The binder covers a largely nonpolar patch on a WYL domain-containing protein, formed by a loop and the short helices beside it and bordered by acidic side chains and arginines. It is an 87-residue minibinder that lays two helices across this surface.

Target sequence: MDKQDFQEHTRYVVTRRDESGKLRPDTIYVYRMYDDFMIVRRTNSDGRLLKLGYEDVVKIVKTVPVAKEDRFYIPDAVLEEKTWKDRTVMERYSSSPHMGK

Starting binder sequence: SEEEELLKKIIEFYEKHLADMKKNLANASKLSKKEKRFLRRQWRKNLEVFKQFVRSFKDSEFKEEVERLEKVYEEAVKVYKEFLKTN

A model of the two together, with the target as the first chain:
């Protein structure tokens, strides 16, 4: 899919491509959108943050707007694009070890 | 280092958030039911995120910063629990 298919502070039920290329269901909350990827929270698991390319989302199954009082606030420093380009820092934000490690 | 700088920014963010929580607790008698419900929902979600950062940095080499982050989290949870009692 493309950047214009998504909005910040919105929950989506999606079908996404994982690292192995397999299609998987997920539920995501969008924190920040960049040109090629977004920073999302996985809301159907331990709330792990994920760098998610728009091309890795195959389908939006459901869109759920999020009321202002239900939004997740996190430090802006965590959402900076440079933070998500550094593999070591990205691993600390995940609740799991380095993906693909 | 980038990790130390990021950790300090996370701490500063949550220290400001804690200060806001303490202000609202101190003025709880002036808040409407709707305002209290809004803050309870917002703070619950924010503390969920905060807990994840505490877990993420638990084994960091920047021990003073980790201790400071943990103390802010513990105090924020305490203030949240006190606010829940102000029906």
């Amino acid at each position: 899919m493309d950047k214009q298919d998504f909005q910040e502070h919105t929950r989506y039920v999606v079908t996404r491509r994982d690292e192995s290329g397999k299609l998987r269901p997920d539920t995501i909350y969008v924190y920040r959108m960049y040109d090629d990827f977004m920073i999302v929270r996985r809301t159907n698991s331990d709330g792990r943050l994920l760098k998610l390319g728009y091309e890795d989302v195959v389908k939006i199954v459901k869109t759920v707007p999020v009321a202002k009082e239900d939004r997740f606030y996190i430090p802006d420093a965590v959402l900076e694009e440079k933070t998500w380009k550094d593999r070591t820092v990205m691993e600390r934000y995940s609740s799991s070890p380095h993906m693909g490690k | 280092s980038e990790e130390e700088e990021l950790l300090k920014k996370i701490i500063e963010f949550y220290e400001k958030h804690l200060a806001d929580m303490k202000k609202n607790l101190a003025n709880a008698s002036k808040l409407s039911k709707k305002e209290k419900r809004f803050l309870r929902r917002q703070w619950r979600k924010n503390l969920e995120v905060f807990k994840q950062f505490v877990r993420s940095f638990k084994d960091s080499e920047f021990k003073e910063e980790v201790e400071r982050l943990e103390k802010v989290y513990e105090e924020a949870v305490k203030v949240y629990k006190e606010f829940l009692k102000t029906n």

Binder helix 1 lies over target P75, A77 and V78, while helix 2 runs from target E69 and D70, past F72 and I74, to R92. All structures and binding outcomes described here come from prediction, and none is measured. Each candidate is made from and compared with the best design so far, called the reference. Mutations always refer to the binder.

## Candidate 1

E2→F replaces a helix 1 glutamate that sits near the like charge of target D86. The candidate scores level with the reference and is not kept. The phenylalanine lies against target K82, T83, D86 and V89, but exchanging a possible repulsion for this packing brings no evident gain.

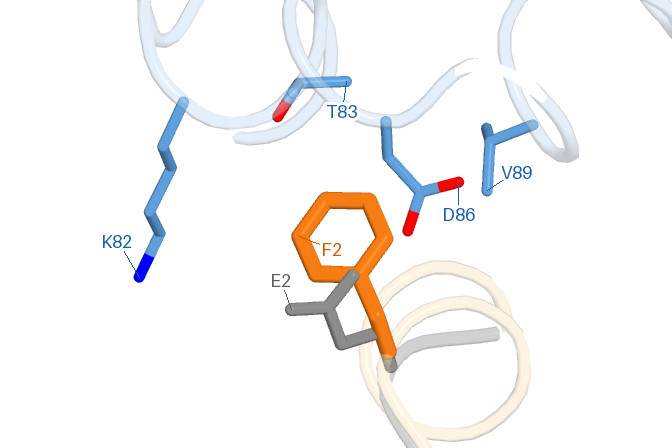
E2→F, with the old side chain in gray, the new one in orange, and target K82, T83, D86 and V89 in blue. In every panel, a dashed line is a polar contact in that particular model; the discussion ignores those that don't recur across predictions.

## Candidate 2

K45→E and Q52→R alter helix 2, where the lysine rests on target D70 and F72 and the glutamine hydrogen-bonds to target R41 and the D46 backbone. The pair is predicted to impair binding and is dropped. Binder E45 forms a salt bridge with target R41, but binder R52 meets target R48, and the pose shifts. Repulsion between R52 and R48 is a plausible cause, although neither mutation is tested alone.

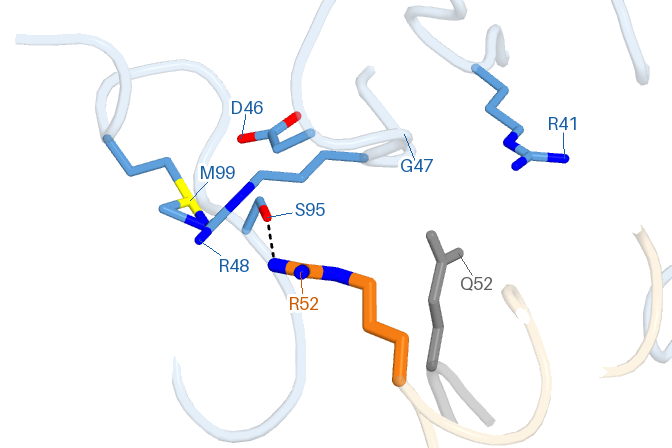
Q52→R beside target R41, D46, G47 and R48.

## Candidate 3

Q52→W puts a large ring in place of the glutamine that bonds to target R41 and D46. It is predicted to be tolerated, and the reference stands. The tryptophan reaches target R48, L49, M90, Y93 and S94, while binder V49 loses target F72 and binder F53 loses target Y93. Gains and losses may cancel.

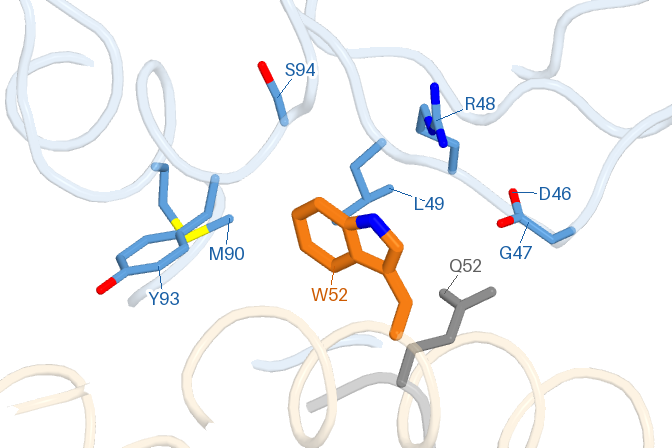
Q52→W among target R48, L49, M90, Y93 and S94.

## Candidate 4

L6→G, Y14→F and N46→T span both helices. The leucine contacts target A77, V78 and V89, the tyrosine touches target P75, and the asparagine hydrogen-bonds to the backbone of target Y73. The candidate scores far below the reference and is discarded. No reliable binding pose emerges. Glycine removes a nonpolar side chain and tends to loosen helices, and threonine may miss the backbone bond, but these effects cannot be separated.

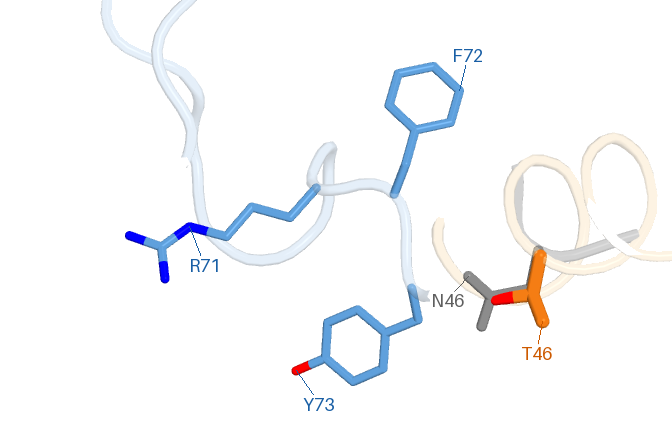
N46→T near target R71, F72 and Y73, with the variant superimposed on the earlier design's pose.

## Candidate 5

L6→D and N46→W revisit the leucine on target V78 and the asparagine bonded to target Y73, while E48→Q changes a helix 2 residue that only grazes target R41 and F72. The calculation strongly disfavors the set, which is not kept. The binder cannot be placed with confidence. A charge against nonpolar surface and a bulky ring at a backbone-bonding site are both possible causes.

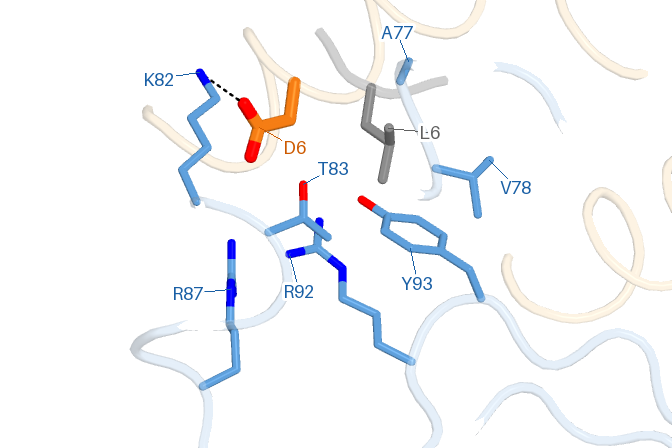
L6→D with target A77, V78, T83, R92 and Y93.

## Candidate 6

R41→K, F53→M and S60→D come together. The arginine touches target E69 and pairs with D70, the phenylalanine sits on target I74, P75, V78 and Y93, and the loop serine brushes target R92. The combination scores about the same as the reference, which is retained. Methionine preserves most of the ring's contacts, suggesting that a flexible nonpolar chain can serve here. The lysine scarcely reaches the target, and binder D60 takes over from binder D59 in pairing with target R92.

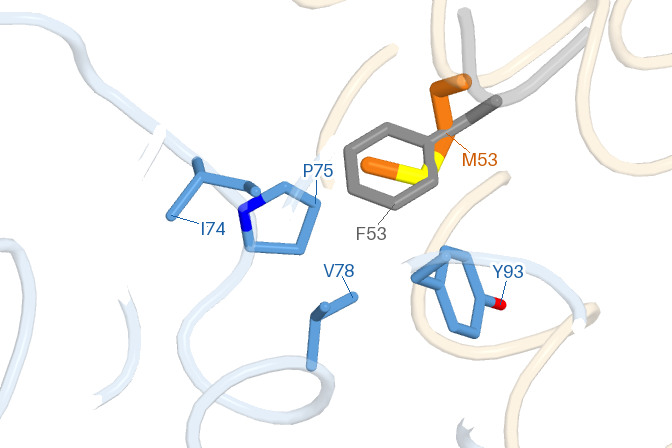
F53→M against target I74, P75, V78 and Y93.

## Candidate 7

R41→K alone shortens the helix 2 side chain that meets target E69 and D70. The calculation is indifferent, and arginine stays. The lysine still touches target E69 but lacks the salt bridge to D70, so that bridge probably contributes little.

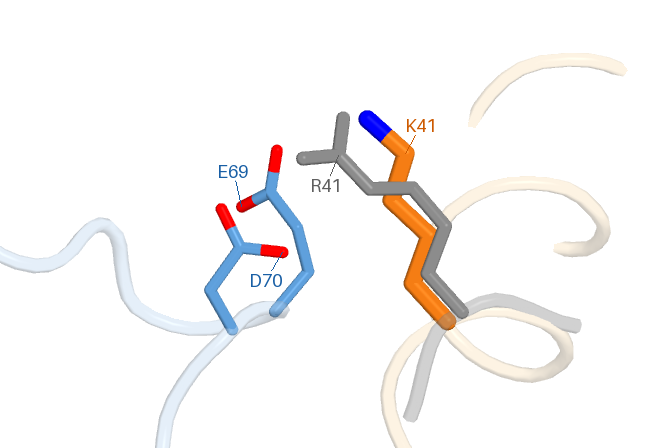
R41→K beside target E69 and D70.

## Candidate 8

F57→Y adds a hydroxyl to a ring near the end of helix 2 that leans on target R92. The mutation is predicted to improve binding, and this candidate becomes the reference. The tyrosine keeps that contact and also meets target Y93, to which it hydrogen-bonds. The gain likely comes from adding a polar bond without giving up the existing packing.

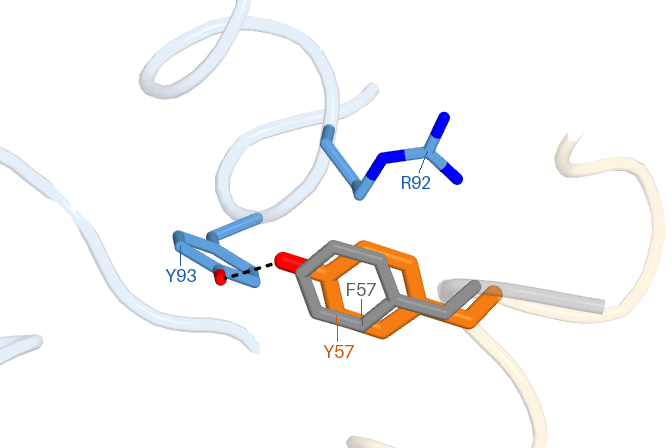
F57→Y with target R92 and Y93.

## Candidate 9

S56→N and Y57→W enlarge neighboring residues: the serine, whose backbone bonds to target R92, and the tyrosine on target R92 and Y93. The candidate scores below the reference and is set aside. The asparagine contacts both target residues. The tryptophan still bonds to target Y93, but neither it nor binder L6 now packs against that ring. Crowding by either mutation could be responsible.

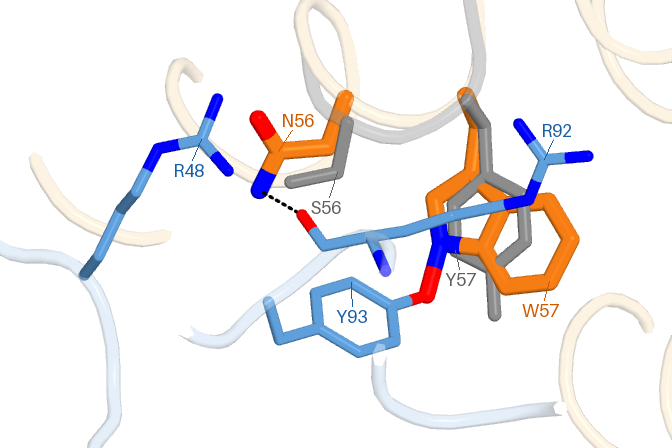
S56→N and Y57→W near target R48, R92 and Y93.

## Candidate 10

The mutations are L6→E, K9→H and S56→A. The leucine contacts target A77, V78, V89 and Y93, the lysine lies on target A77 near K82, and the serine backbone bonds to target R92. Together they are predicted to be highly damaging and are not carried forward. The glutamate leaves the nonpolar patch to bond with target R92 and Y93, while binder E3 and Y57 lose their hold on R92. The histidine stays on target A77, and the alanine touches target Y93. The new polar bonds seem a poor exchange for the leucine's packing, though the other mutations may contribute.

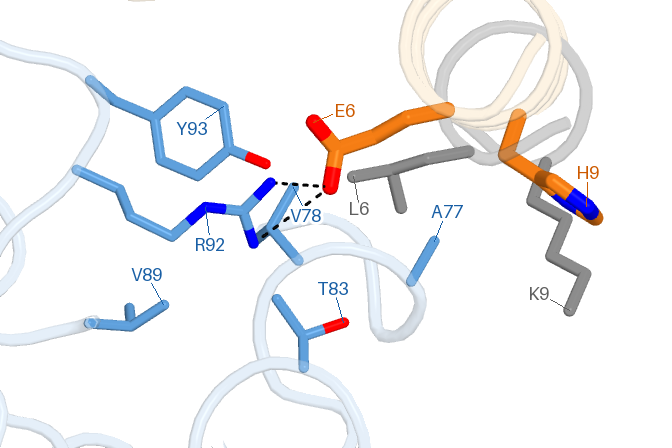
L6→E and K9→H with target A77, V78, V89, R92 and Y93.

## Candidate 11

E2→F again removes the glutamate near target D86, now in a binder carrying Y57. It scores far below the reference, which stands. The binder adopts a different pose, with the phenylalanine on target T83, W84, R87 and E91. The ring may encourage a competing placement in this background, but the contacts do not explain why candidate 1 behaves differently.

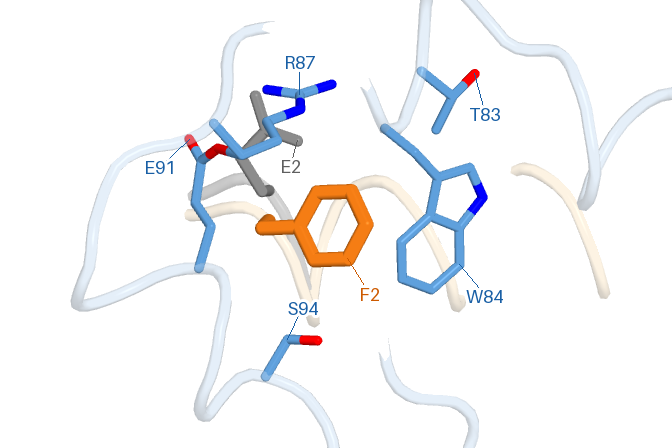
E2→F near target T83, W84, R87 and E91, with the old binder superimposed on the new pose.

## Candidate 12

F13→L, E48→I and F53→N change both phenylalanines that cover target I74 and P75, along with the glutamate at the fringe of target R41 and F72. The set is predicted to impair binding severely and is dropped. The model yields no dependable pose. Loss of nonpolar cover, especially through the small polar asparagine, is a reasonable but unisolated explanation.

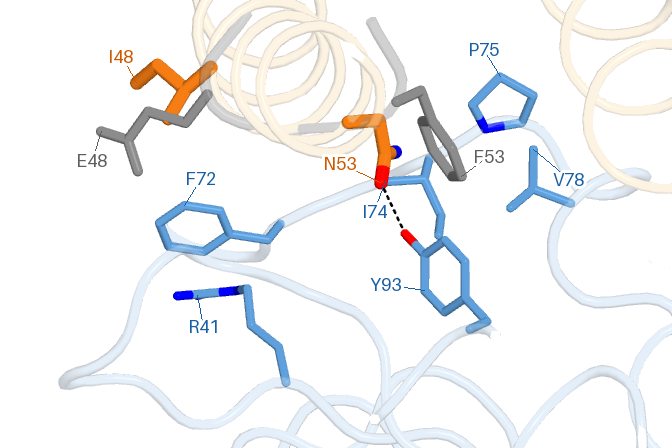
F53→N and E48→I with target R41, F72, I74, P75, V78 and Y93.

## Candidate 13

F13→Y modifies the helix 1 ring on target I74 and P75, and Q52→Y replaces the glutamine that bonds to target R41 and touches G47. The calculation favors the pair, giving a new reference. Binder Y13 keeps the same partners. Binder Y52 spreads over target G47, R48, L49 and Y93 and bonds to the backbones of the last two, while binder Q42 gains bonds to the target backbone at E69 and R71. These changes point toward Y52 without isolating it. Since tryptophan there is neutral, ring size alone seems insufficient.

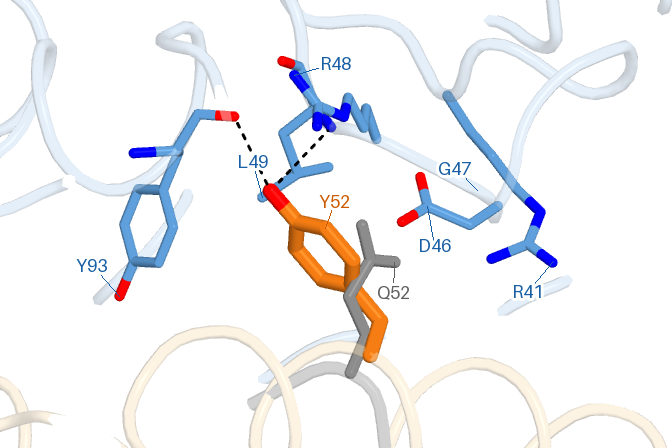
Q52→Y among target R41, G47, R48, L49 and Y93.

## Candidate 14

E2→F is combined with K45→V and V49→P. The glutamate lies near target D86, the lysine on target D70 and F72, and the valine on target F72 and I74. The combination is predicted to be advantageous, and all three mutations enter the reference. Binder F2 rests on target T83, D86 and V89, while positions 45 and 49 keep their partners. Binder N46 gains bonds to the target backbone at R71 and Y73, and binder E48 loses a salt bridge to target R41. Proline usually strains a helix, but here it may adjust helix 2 to the target loop; the individual contributions are unresolved.

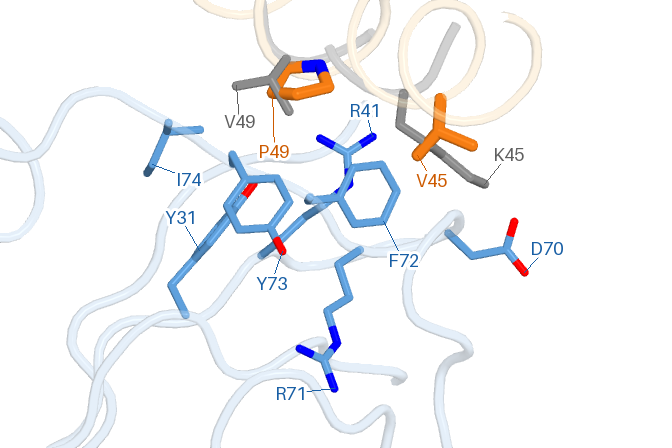
V49→P and K45→V along target D70, R71, F72, Y73 and I74.

## Candidate 15

I10→Q and Y13→E make helix 1 more polar where the isoleucine contacts target P75 and V78 and the tyrosine covers target I74 and P75. Strongly disfavored by the calculation, the candidate is discarded. Its placement is too uncertain to assign contacts. Glutamine and glutamate probably make poor partners for this nonpolar stretch.

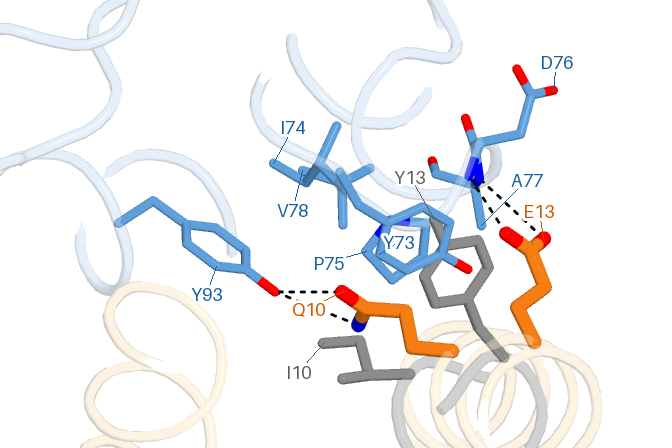
Y13→E and I10→Q near target I74, P75, D76 and V78.

## Candidate 16

L6→V shortens the side chain on target A77, V78 and T83, and P49→V restores the original residue over target F72 and I74. The pair scores far below the reference and is not kept. Binder V6 makes only glancing contact, whereas binder V49 retains the proline's partners. Lost reach at position 6 is the more visible explanation, although removing the proline may also matter.

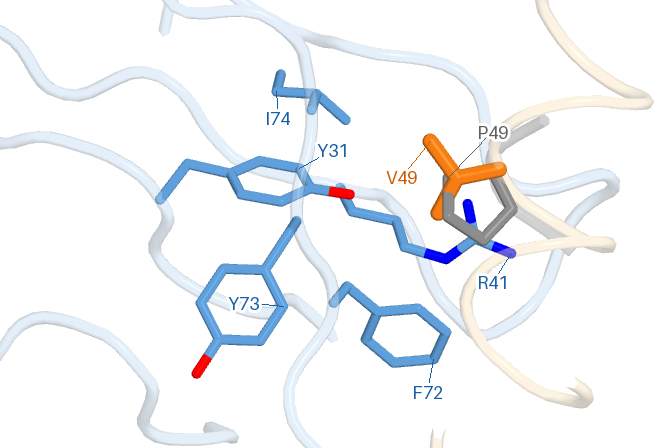
P49→V beside target F72, Y73 and I74.

## Candidate 17

V45→H, F53→Y and S56→Q enlarge residues along helix 2. The valine touches target D70 and F72, the phenylalanine sits among target L49, I74, P75 and V78, and the serine backbone bonds to target R92. The set is predicted to be very damaging, leaving the reference unchanged. The histidine adds a bond to target D70 and the glutamine keeps the backbone bond, but neither binder Y53 nor Y52 packs against target L49. A hydroxyl in a nonpolar site, or the combined bulk, may disturb the fit.

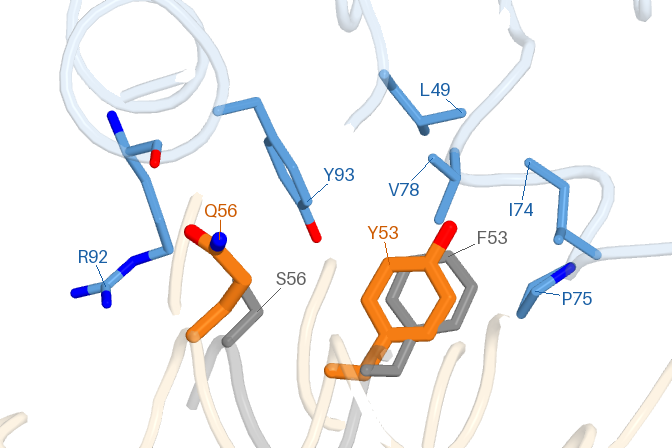
F53→Y and S56→Q with target L49, I74, P75, V78, R92 and Y93.

## What the predictions favor

The best design is candidate 14, which scores far above the start and has a confidently predicted interface. It carries E2→F, F13→Y, K45→V, V49→P, Q52→Y and F57→Y.

Final binder sequence: SFEEELLKKIIEYYEKHLADMKKNLANASKLSKKEKRFLRRQWRVNLEPFKYFVRSYKDSEFKEEVERLEKVYEEAVKVYKEFLKTN

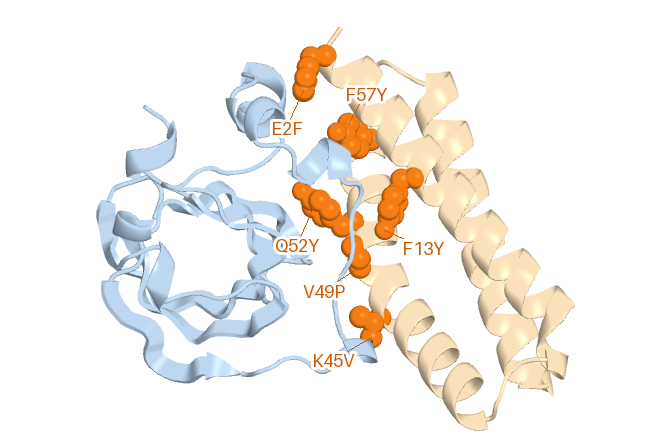
The final complex, with the target in pale blue, the binder in pale orange, and side chains that differ from the start as orange spheres.

The predictions favor a nonpolar center over target I74, P75, A77 and V78, supplied by binder L6, I10, an aromatic ring at 13, and F53, where methionine is tolerated in one combination. Around it, they favor tyrosines that can both pack and hydrogen-bond: binder Y57 against target R92 and Y93, the only gain traced to a single mutation, and probably binder Y52 against target G47 to L49. Along the target loop, the preferred arrangement has binder N46 bonding to the backbone between compact V45 and P49. A small serine appears to suit binder position 56, whereas phenylalanine at 2 depends on the surrounding sequence.

The changes to avoid are inferred mostly from combined mutations. They include shortening or charging binder position 6, putting strongly polar side chains at 10, 13 or 53, adding a hydroxyl at 53, crowding 46, 56 or 57, and facing target R48 with a positive charge. Extra salt bridges or hydrogen bonds are not predicted to make up for lost packing at the center.